# Shaping a minibinder for a MoaF-like domain

The starting design is a helical minibinder of 66 residues with no reliably predicted position on its target, a MoaF-like domain-containing protein from Alphaproteobacteria.

Starting design: GRSGPPSFLALAAAVMKFRRRIGSRITAEVDREFERLFQELRRASPEDVEAVARKIERAMDAYLRQ

Target: MSTETSFPFAGRTFEVDYGDLVATNAYAADKNSLTYEITGGPPKGATATVAFEWKELDGGNFVISWQEADGSTVVHVDNFEKGLSLSFFTTPKSDFYRLSGTLRALAVRK

Structures and outcomes alike are computed, not measured, with each effect judged by comparing predicted interfaces. Every round makes its changes to the parent sequence, meaning the best binder so far.

## Round 1

Q: What comes of changing leucine 11 to tyrosine and phenylalanine 38 to leucine?

A: Computed binding goes down, so the parent sequence stays. These positions lie in the binder's first and second helices, respectively. Neither design is placed with confidence, so contacts cannot explain the result.

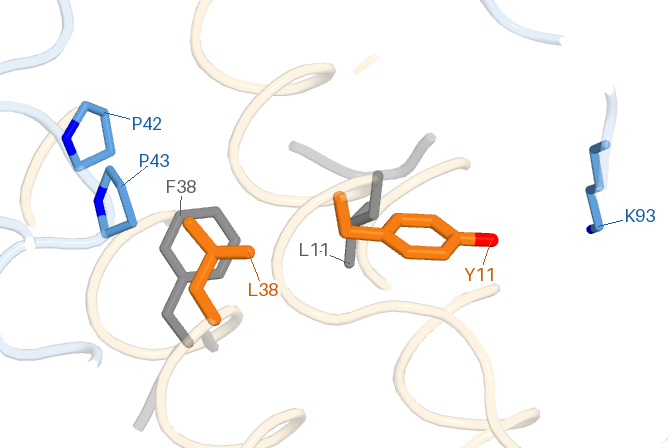
Leucine 11 to tyrosine and phenylalanine 38 to leucine near target Pro42, Pro43 and Lys93, with the old binder overlaid on the new pose (old side chains gray, new ones orange, target residues blue). Throughout, dashed lines are the polar contacts of just the one model drawn; some don't hold up in repeat predictions, and the text doesn't count them.

## Round 2

Q: How does the design respond to changing valine 15 to phenylalanine and glutamate 35 to tyrosine?

A: The predicted effect is positive, and both changes are kept. The binder now takes a definite position, with Phe15 of its first helix against target Pro42 and Pro43, and Tyr35 of its second against Pro42. Aromatic rings stack well on proline, which probably suits this target loop, though neither change can be credited alone.

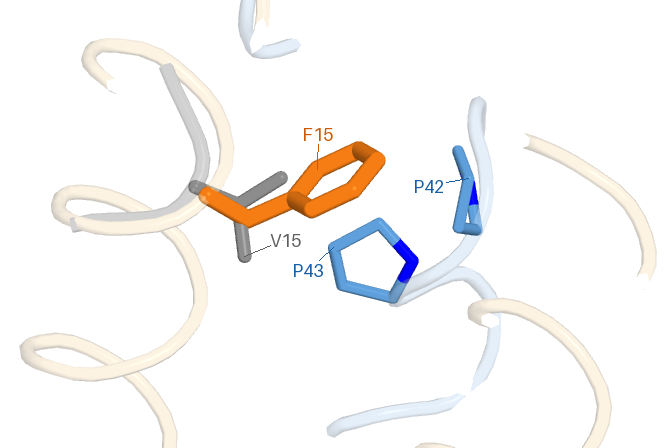
Valine 15 to phenylalanine beside target Pro42 and Pro43.

## Round 3

Q: What follows from changing aspartate 31 to glycine and phenylalanine 38 to methionine, both in the second helix?

A: Computed binding goes down, and the pair is dropped. In the parent sequence, Asp31 touches target Pro42, while Phe38 covers Pro42 and Pro43. The variant's placement is uncertain. Glycine may loosen the helix, or flexible methionine may be a poor substitute for a flat ring.

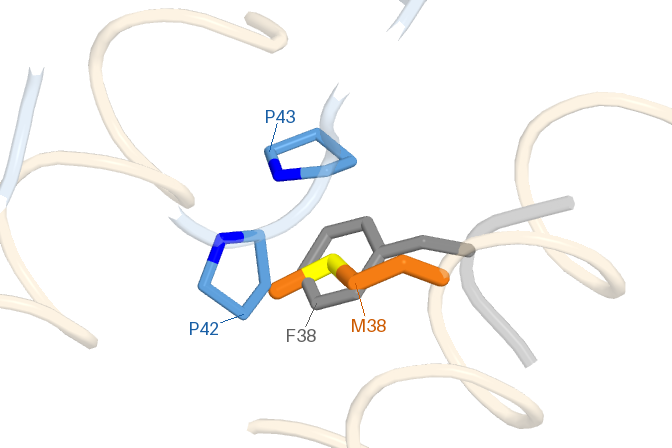
Phenylalanine 38 to methionine beside target Pro42 and Pro43.

## Round 4

Q: In the first helix, what does changing alanine 12 to lysine do?

A: The predicted effect is strongly negative, so alanine stays. Its methyl group rests against target Pro43, whereas the lysine variant has no dependable position. A long, charged side chain probably cannot fit this close, nonpolar spot.

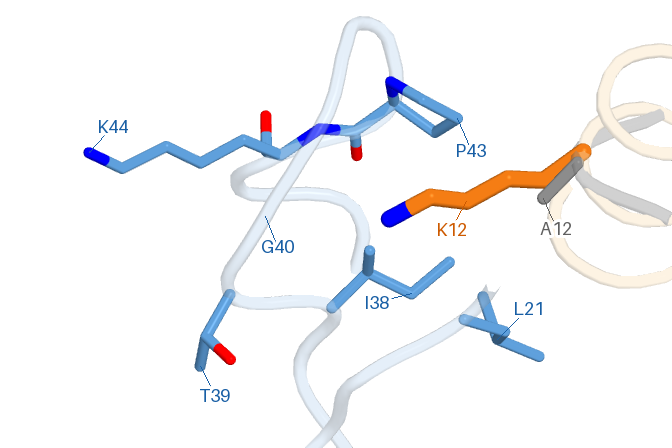
Alanine 12 to lysine, overlaid on the earlier pose, among target Leu21, Ile38, Pro43 and Lys44.

## Round 5

Q: One position along, what about alanine 13 to valine?

A: Computed binding goes up, and valine joins the parent sequence. Alanine contacts target Phe89 and Tyr97; valine contacts Tyr97 and Leu99. Its extra carbons plausibly fill more of the space over these hydrophobic strand residues. Binder Arg19 also gains a salt bridge to target Asp20.

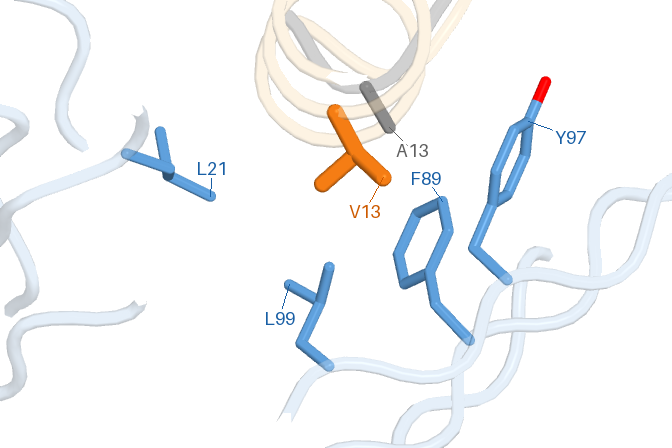
Alanine 13 to valine among target Leu21, Phe89, Tyr97 and Leu99.

## Round 6

Q: What is the effect of changing phenylalanine 38 to aspartate?

A: Computed binding goes down sharply, and phenylalanine remains. Without the ring against target Pro42 and Pro43, the binder cannot be placed reliably. Aspartate offers little nonpolar surface and is costly to remove from water, a likely mismatch for prolines.

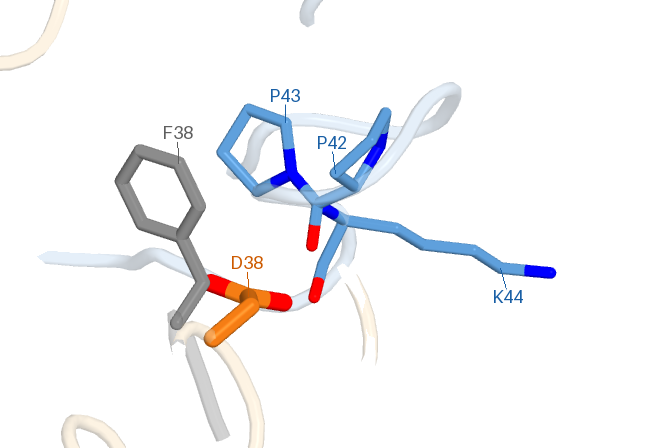
Phenylalanine 38 to aspartate, overlaid on the earlier pose, near target Pro42, Pro43 and Lys44.

## Round 7

Q: How does glutamine 39 to phenylalanine fare in the second helix?

A: The predicted effect is about neutral, and the parent sequence stands. Glutamine hydrogen-bonds to the backbone of target Lys44, while phenylalanine finds no lasting partner. Binder Arg42 picks up a bond to that backbone, which may compensate. Packing elsewhere is also traded, with binder Val13 exchanging target Leu99 for Phe89.

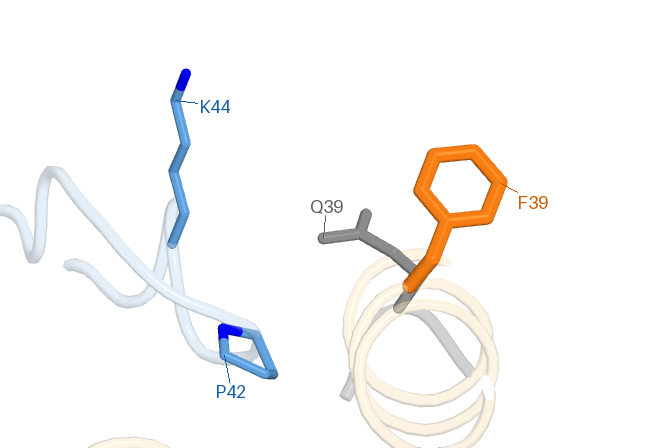
Glutamine 39 to phenylalanine near target Pro42 and Lys44.

## Round 8

Q: Back in the first helix, what results from alanine 10 to arginine?

A: Computed binding goes up, and arginine is carried forward. Alanine touches only target Phe89. Arginine keeps that contact, reaches Thr91 and forms a salt bridge with Asp70, so its hydrocarbon stem and charged tip both appear useful. Nearby, binder Pro5 settles against target Ala69, and binder Ser7 gains a hydrogen bond to target Glu68.

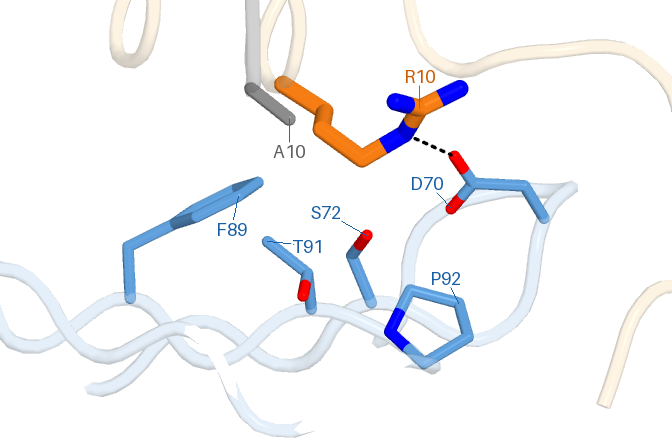
Alanine 10 to arginine among target Asp70, Ser72, Phe89, Thr91 and Pro92.

## Round 9

Q: What happens on changing phenylalanine 38 to valine?

A: The predicted effect is large and negative, so the change is discarded. Packing against target Pro42 and Pro43 gives way to an uncertain pose. Valine is nonpolar but short and branched, which suggests that this position needs the reach and flat face of a ring as well as hydrophobicity.

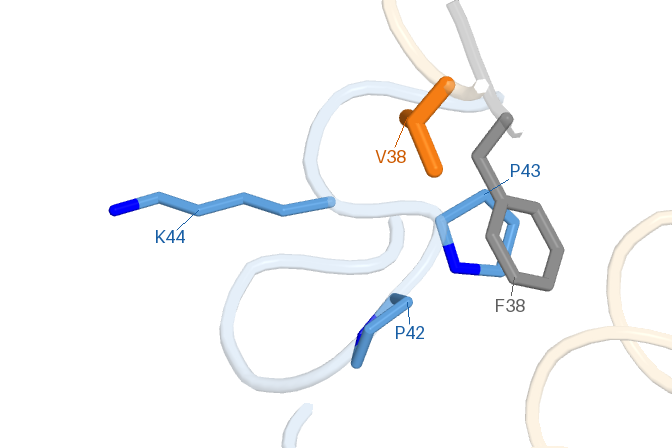
Phenylalanine 38 to valine near target Pro42, Pro43 and Lys44.

## Round 10

Q: What do proline 5 to phenylalanine and arginine 42 to lysine do together?

A: Computed binding goes down steeply, and neither is kept. Pro5, in the binder's opening loop, lies against target Ala69 and shares a backbone hydrogen bond with Asp70; phenylalanine only grazes Asp70. In the second helix, Arg42 rests on target Gly45, which lysine scarcely reaches. Binder Ser7 also loses its bond to target Glu68. Proline's rigidity may organize the loop, but its role is not isolated here.

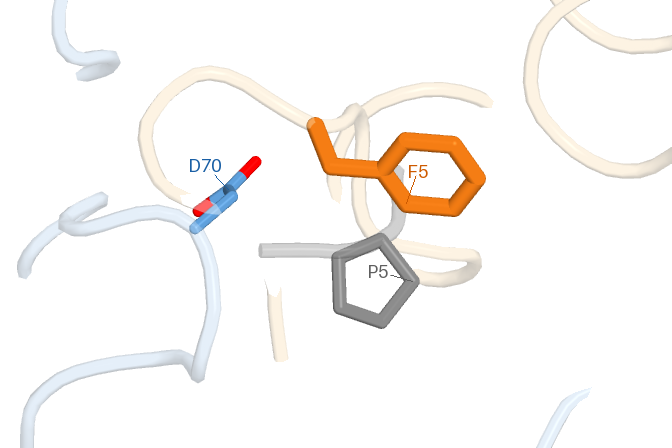
Proline 5 to phenylalanine near target Asp70, with the old binder overlaid on the new pose.

## Round 11

Q: How about serine 7 to arginine with alanine 14 to tryptophan?

A: The predicted effect is strongly negative, leaving the parent sequence in place. Binder Ser7 hydrogen-bonds to target Glu68 and, through its backbone, to Asp70. Arginine, despite its complementary charge, merely brushes Asp70. Tryptophan lies against target Tyr97, which alanine hardly meets, but binder Pro5 leaves target Ala69 and binder Arg20 loses its salt bridge to target Asp20. Either bulky replacement could be disturbing the fit.

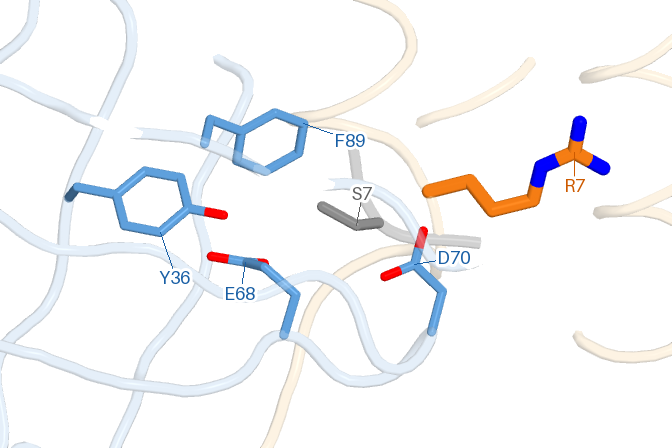
Serine 7 to arginine among target Tyr36, Glu68, Asp70 and Phe89.

## Round 12

Q: What is the outcome of arginine 10 to leucine with alanine 12 to tyrosine?

A: Computed binding goes far down, and both are set aside. In the parent sequence, Arg10 engages target Asp70, Phe89 and Thr91, and Ala12 meets target Pro43. The variant has no trustworthy pose. Leucine cannot make the salt bridge, and tyrosine, like lysine earlier, may be too large for position 12.

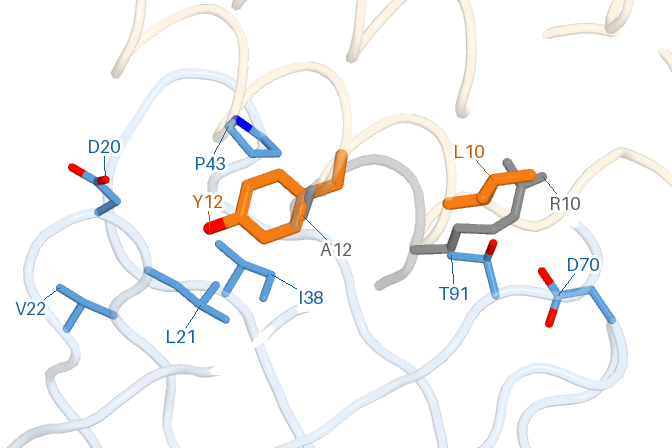
Arginine 10 to leucine and alanine 12 to tyrosine near target Leu21, Ile38, Pro43, Asp70 and Thr91.

## Round 13

Q: What does changing lysine 17 to alanine do?

A: The predicted effect is positive, and alanine is adopted. Either side chain contacts target Tyr97 from the first helix, so lysine's length and charge seem unnecessary. Alanine favors helices and may allow a snugger approach, consistent with binder Val13 gaining contact with target Phe89.

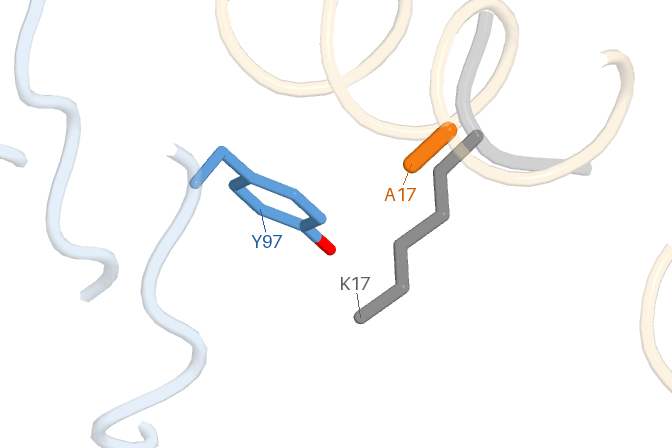
Lysine 17 to alanine beside target Tyr97.

## Round 14

Q: What follows from phenylalanine 15 to tyrosine with alanine 17 to glycine?

A: Computed binding goes down, so the parent sequence holds. Tyrosine meets target Pro42 and Pro43 as phenylalanine does, but glycine gives up alanine's steady contact with target Tyr97. Binder Pro5 and Ser7 also lose packing against target Ala69 and Glu68, respectively. The missing methyl and a more flexible helix are plausible causes, though the added hydroxyl may contribute.

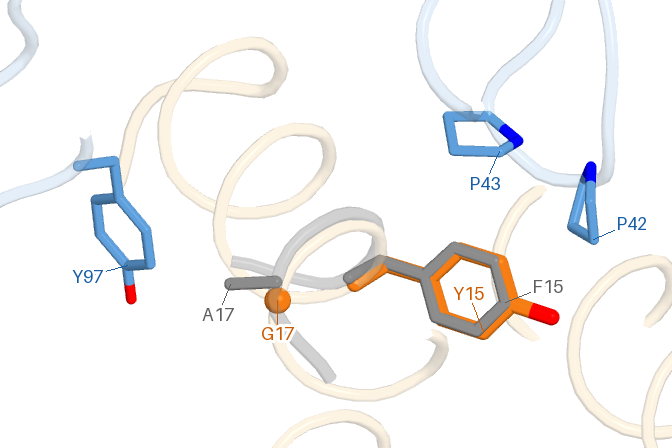
Phenylalanine 15 to tyrosine and alanine 17 to glycine with target Pro42, Pro43 and Tyr97.

## Round 15

Q: How do phenylalanine 8 to valine and arginine 42 to valine affect the design?

A: Computed binding goes up, and both enter the parent sequence. Binder Phe8 touches target Ala46, and binder Arg42 touches target Gly45; each valine instead contacts Pro43 and Ala46.

The first helix also rearranges its contacts. Its Ala12, Ala14 and Met16 gain target Leu21, Tyr97 and Tyr18, respectively, while its Ala12 and Phe15 leave target Pro43 and its Arg20 loses a hydrogen bond to the Tyr18 backbone. Compact side chains may let the helices seat better, with credit going to the pair.

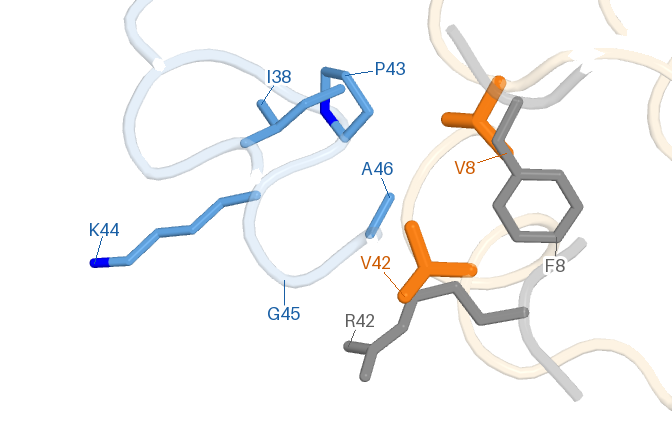
Phenylalanine 8 to valine and arginine 42 to valine near target Ile38, Pro43, Gly45 and Ala46.

## Round 16

Q: What happens with valine 13 to isoleucine?

A: The predicted effect is negative, and valine stays. Either residue contacts target Phe89, Tyr97 and Leu99, but with isoleucine, binder Ala12 loses target Leu21 and binder Ala14 loses target Tyr97. The extra carbon may prop the helix away. Given the earlier comparison with alanine, this site seems to prefer an intermediate size.

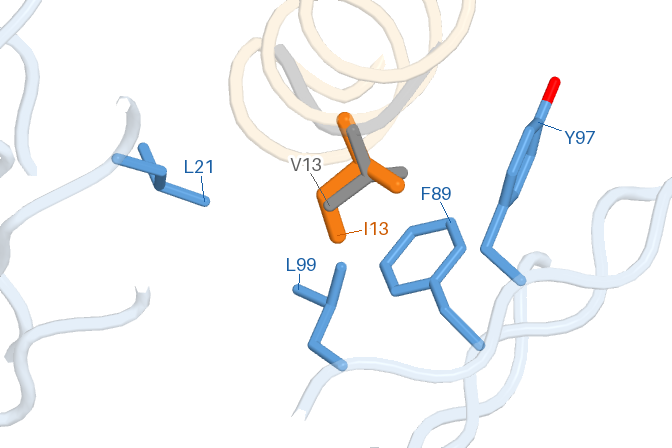
Valine 13 to isoleucine among target Leu21, Phe89, Tyr97 and Leu99.

## Round 17

Q: In the loop after the first helix, what does serine 24 to glycine do?

A: Computed binding goes down, and serine is retained. Neither residue touches the target consistently, so the contacts leave this result unexplained.

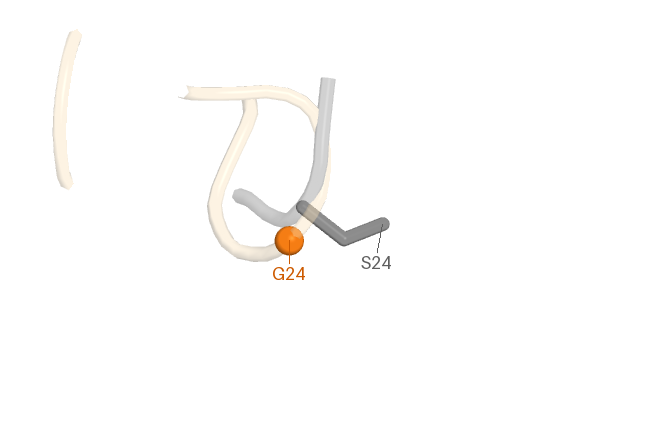
Serine 24 to glycine, with no target residue close enough to draw.

## Round 18

Q: In the third helix, what comes of arginine 58 to glutamate?

A: Computed binding stays about level, and the change is not taken up. Neither side chain has a lasting target contact, which probably explains why reversing the charge matters little.

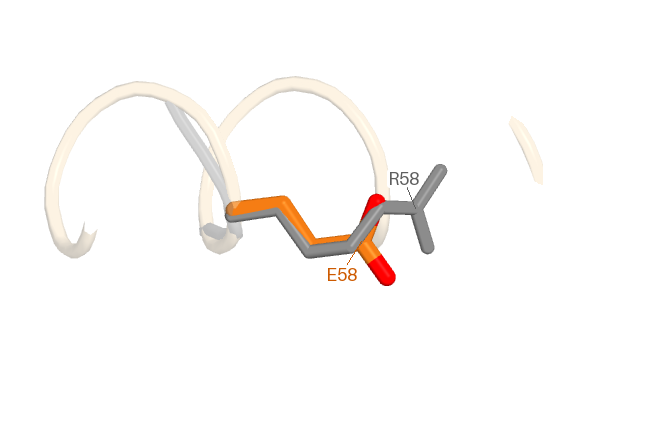
Arginine 58 to glutamate, with no target residue near enough to show.

## What the target wants from a binder

The best design overall comes from round 15, with a confidently modelled interface and computed binding far above the start. It combines phenylalanine 8 to valine, alanine 10 to arginine, alanine 13 to valine, valine 15 to phenylalanine, lysine 17 to alanine, glutamate 35 to tyrosine and arginine 42 to valine.

Final design: GRSGPPSVLRLAVAFMAFRRRIGSRITAEVDREFYRLFQELVRASPEDVEAVARKIERAMDAYLRQ

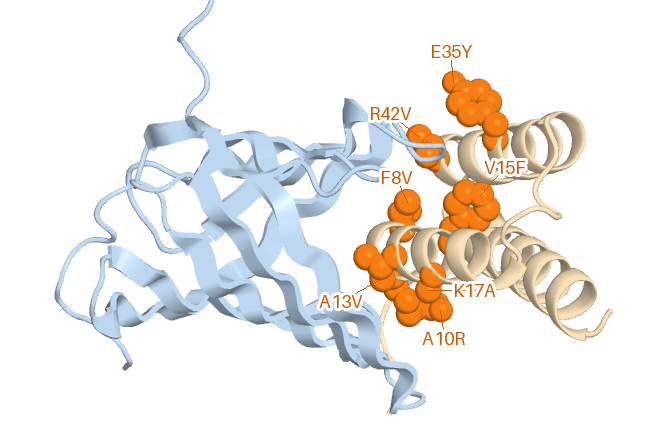
The whole final complex, with the target pale blue, the binder pale orange and side chains that differ from the start as orange spheres.

The predictions favor aromatic rings around target Pro42 and Pro43, supplied by binder Phe15, Tyr35 and, on the clearest evidence, Phe38. Compact valines at binder positions 8 and 42 extend this packing to target Ala46.

They also favor a closely fitted, nonpolar first helix. Its Val13 lies over target Phe89, Tyr97 and Leu99, flanked by small alanines at 12, 14 and 17. Binder Leu9 and Met16 add packing but are never varied. Polar partners complete the modelled interface: binder Arg10 with target Asp70, binder Arg19 with target Asp20, and binder Ser7 with target Glu68, in a loop that Pro5 may steady.

The predictions argue against removing the ring at binder position 38, putting a long or charged residue at 12, or going larger than valine at 13. Bulky residues at 5 and 7 and glycine within the helices also look unfavorable, though that evidence comes only from paired changes.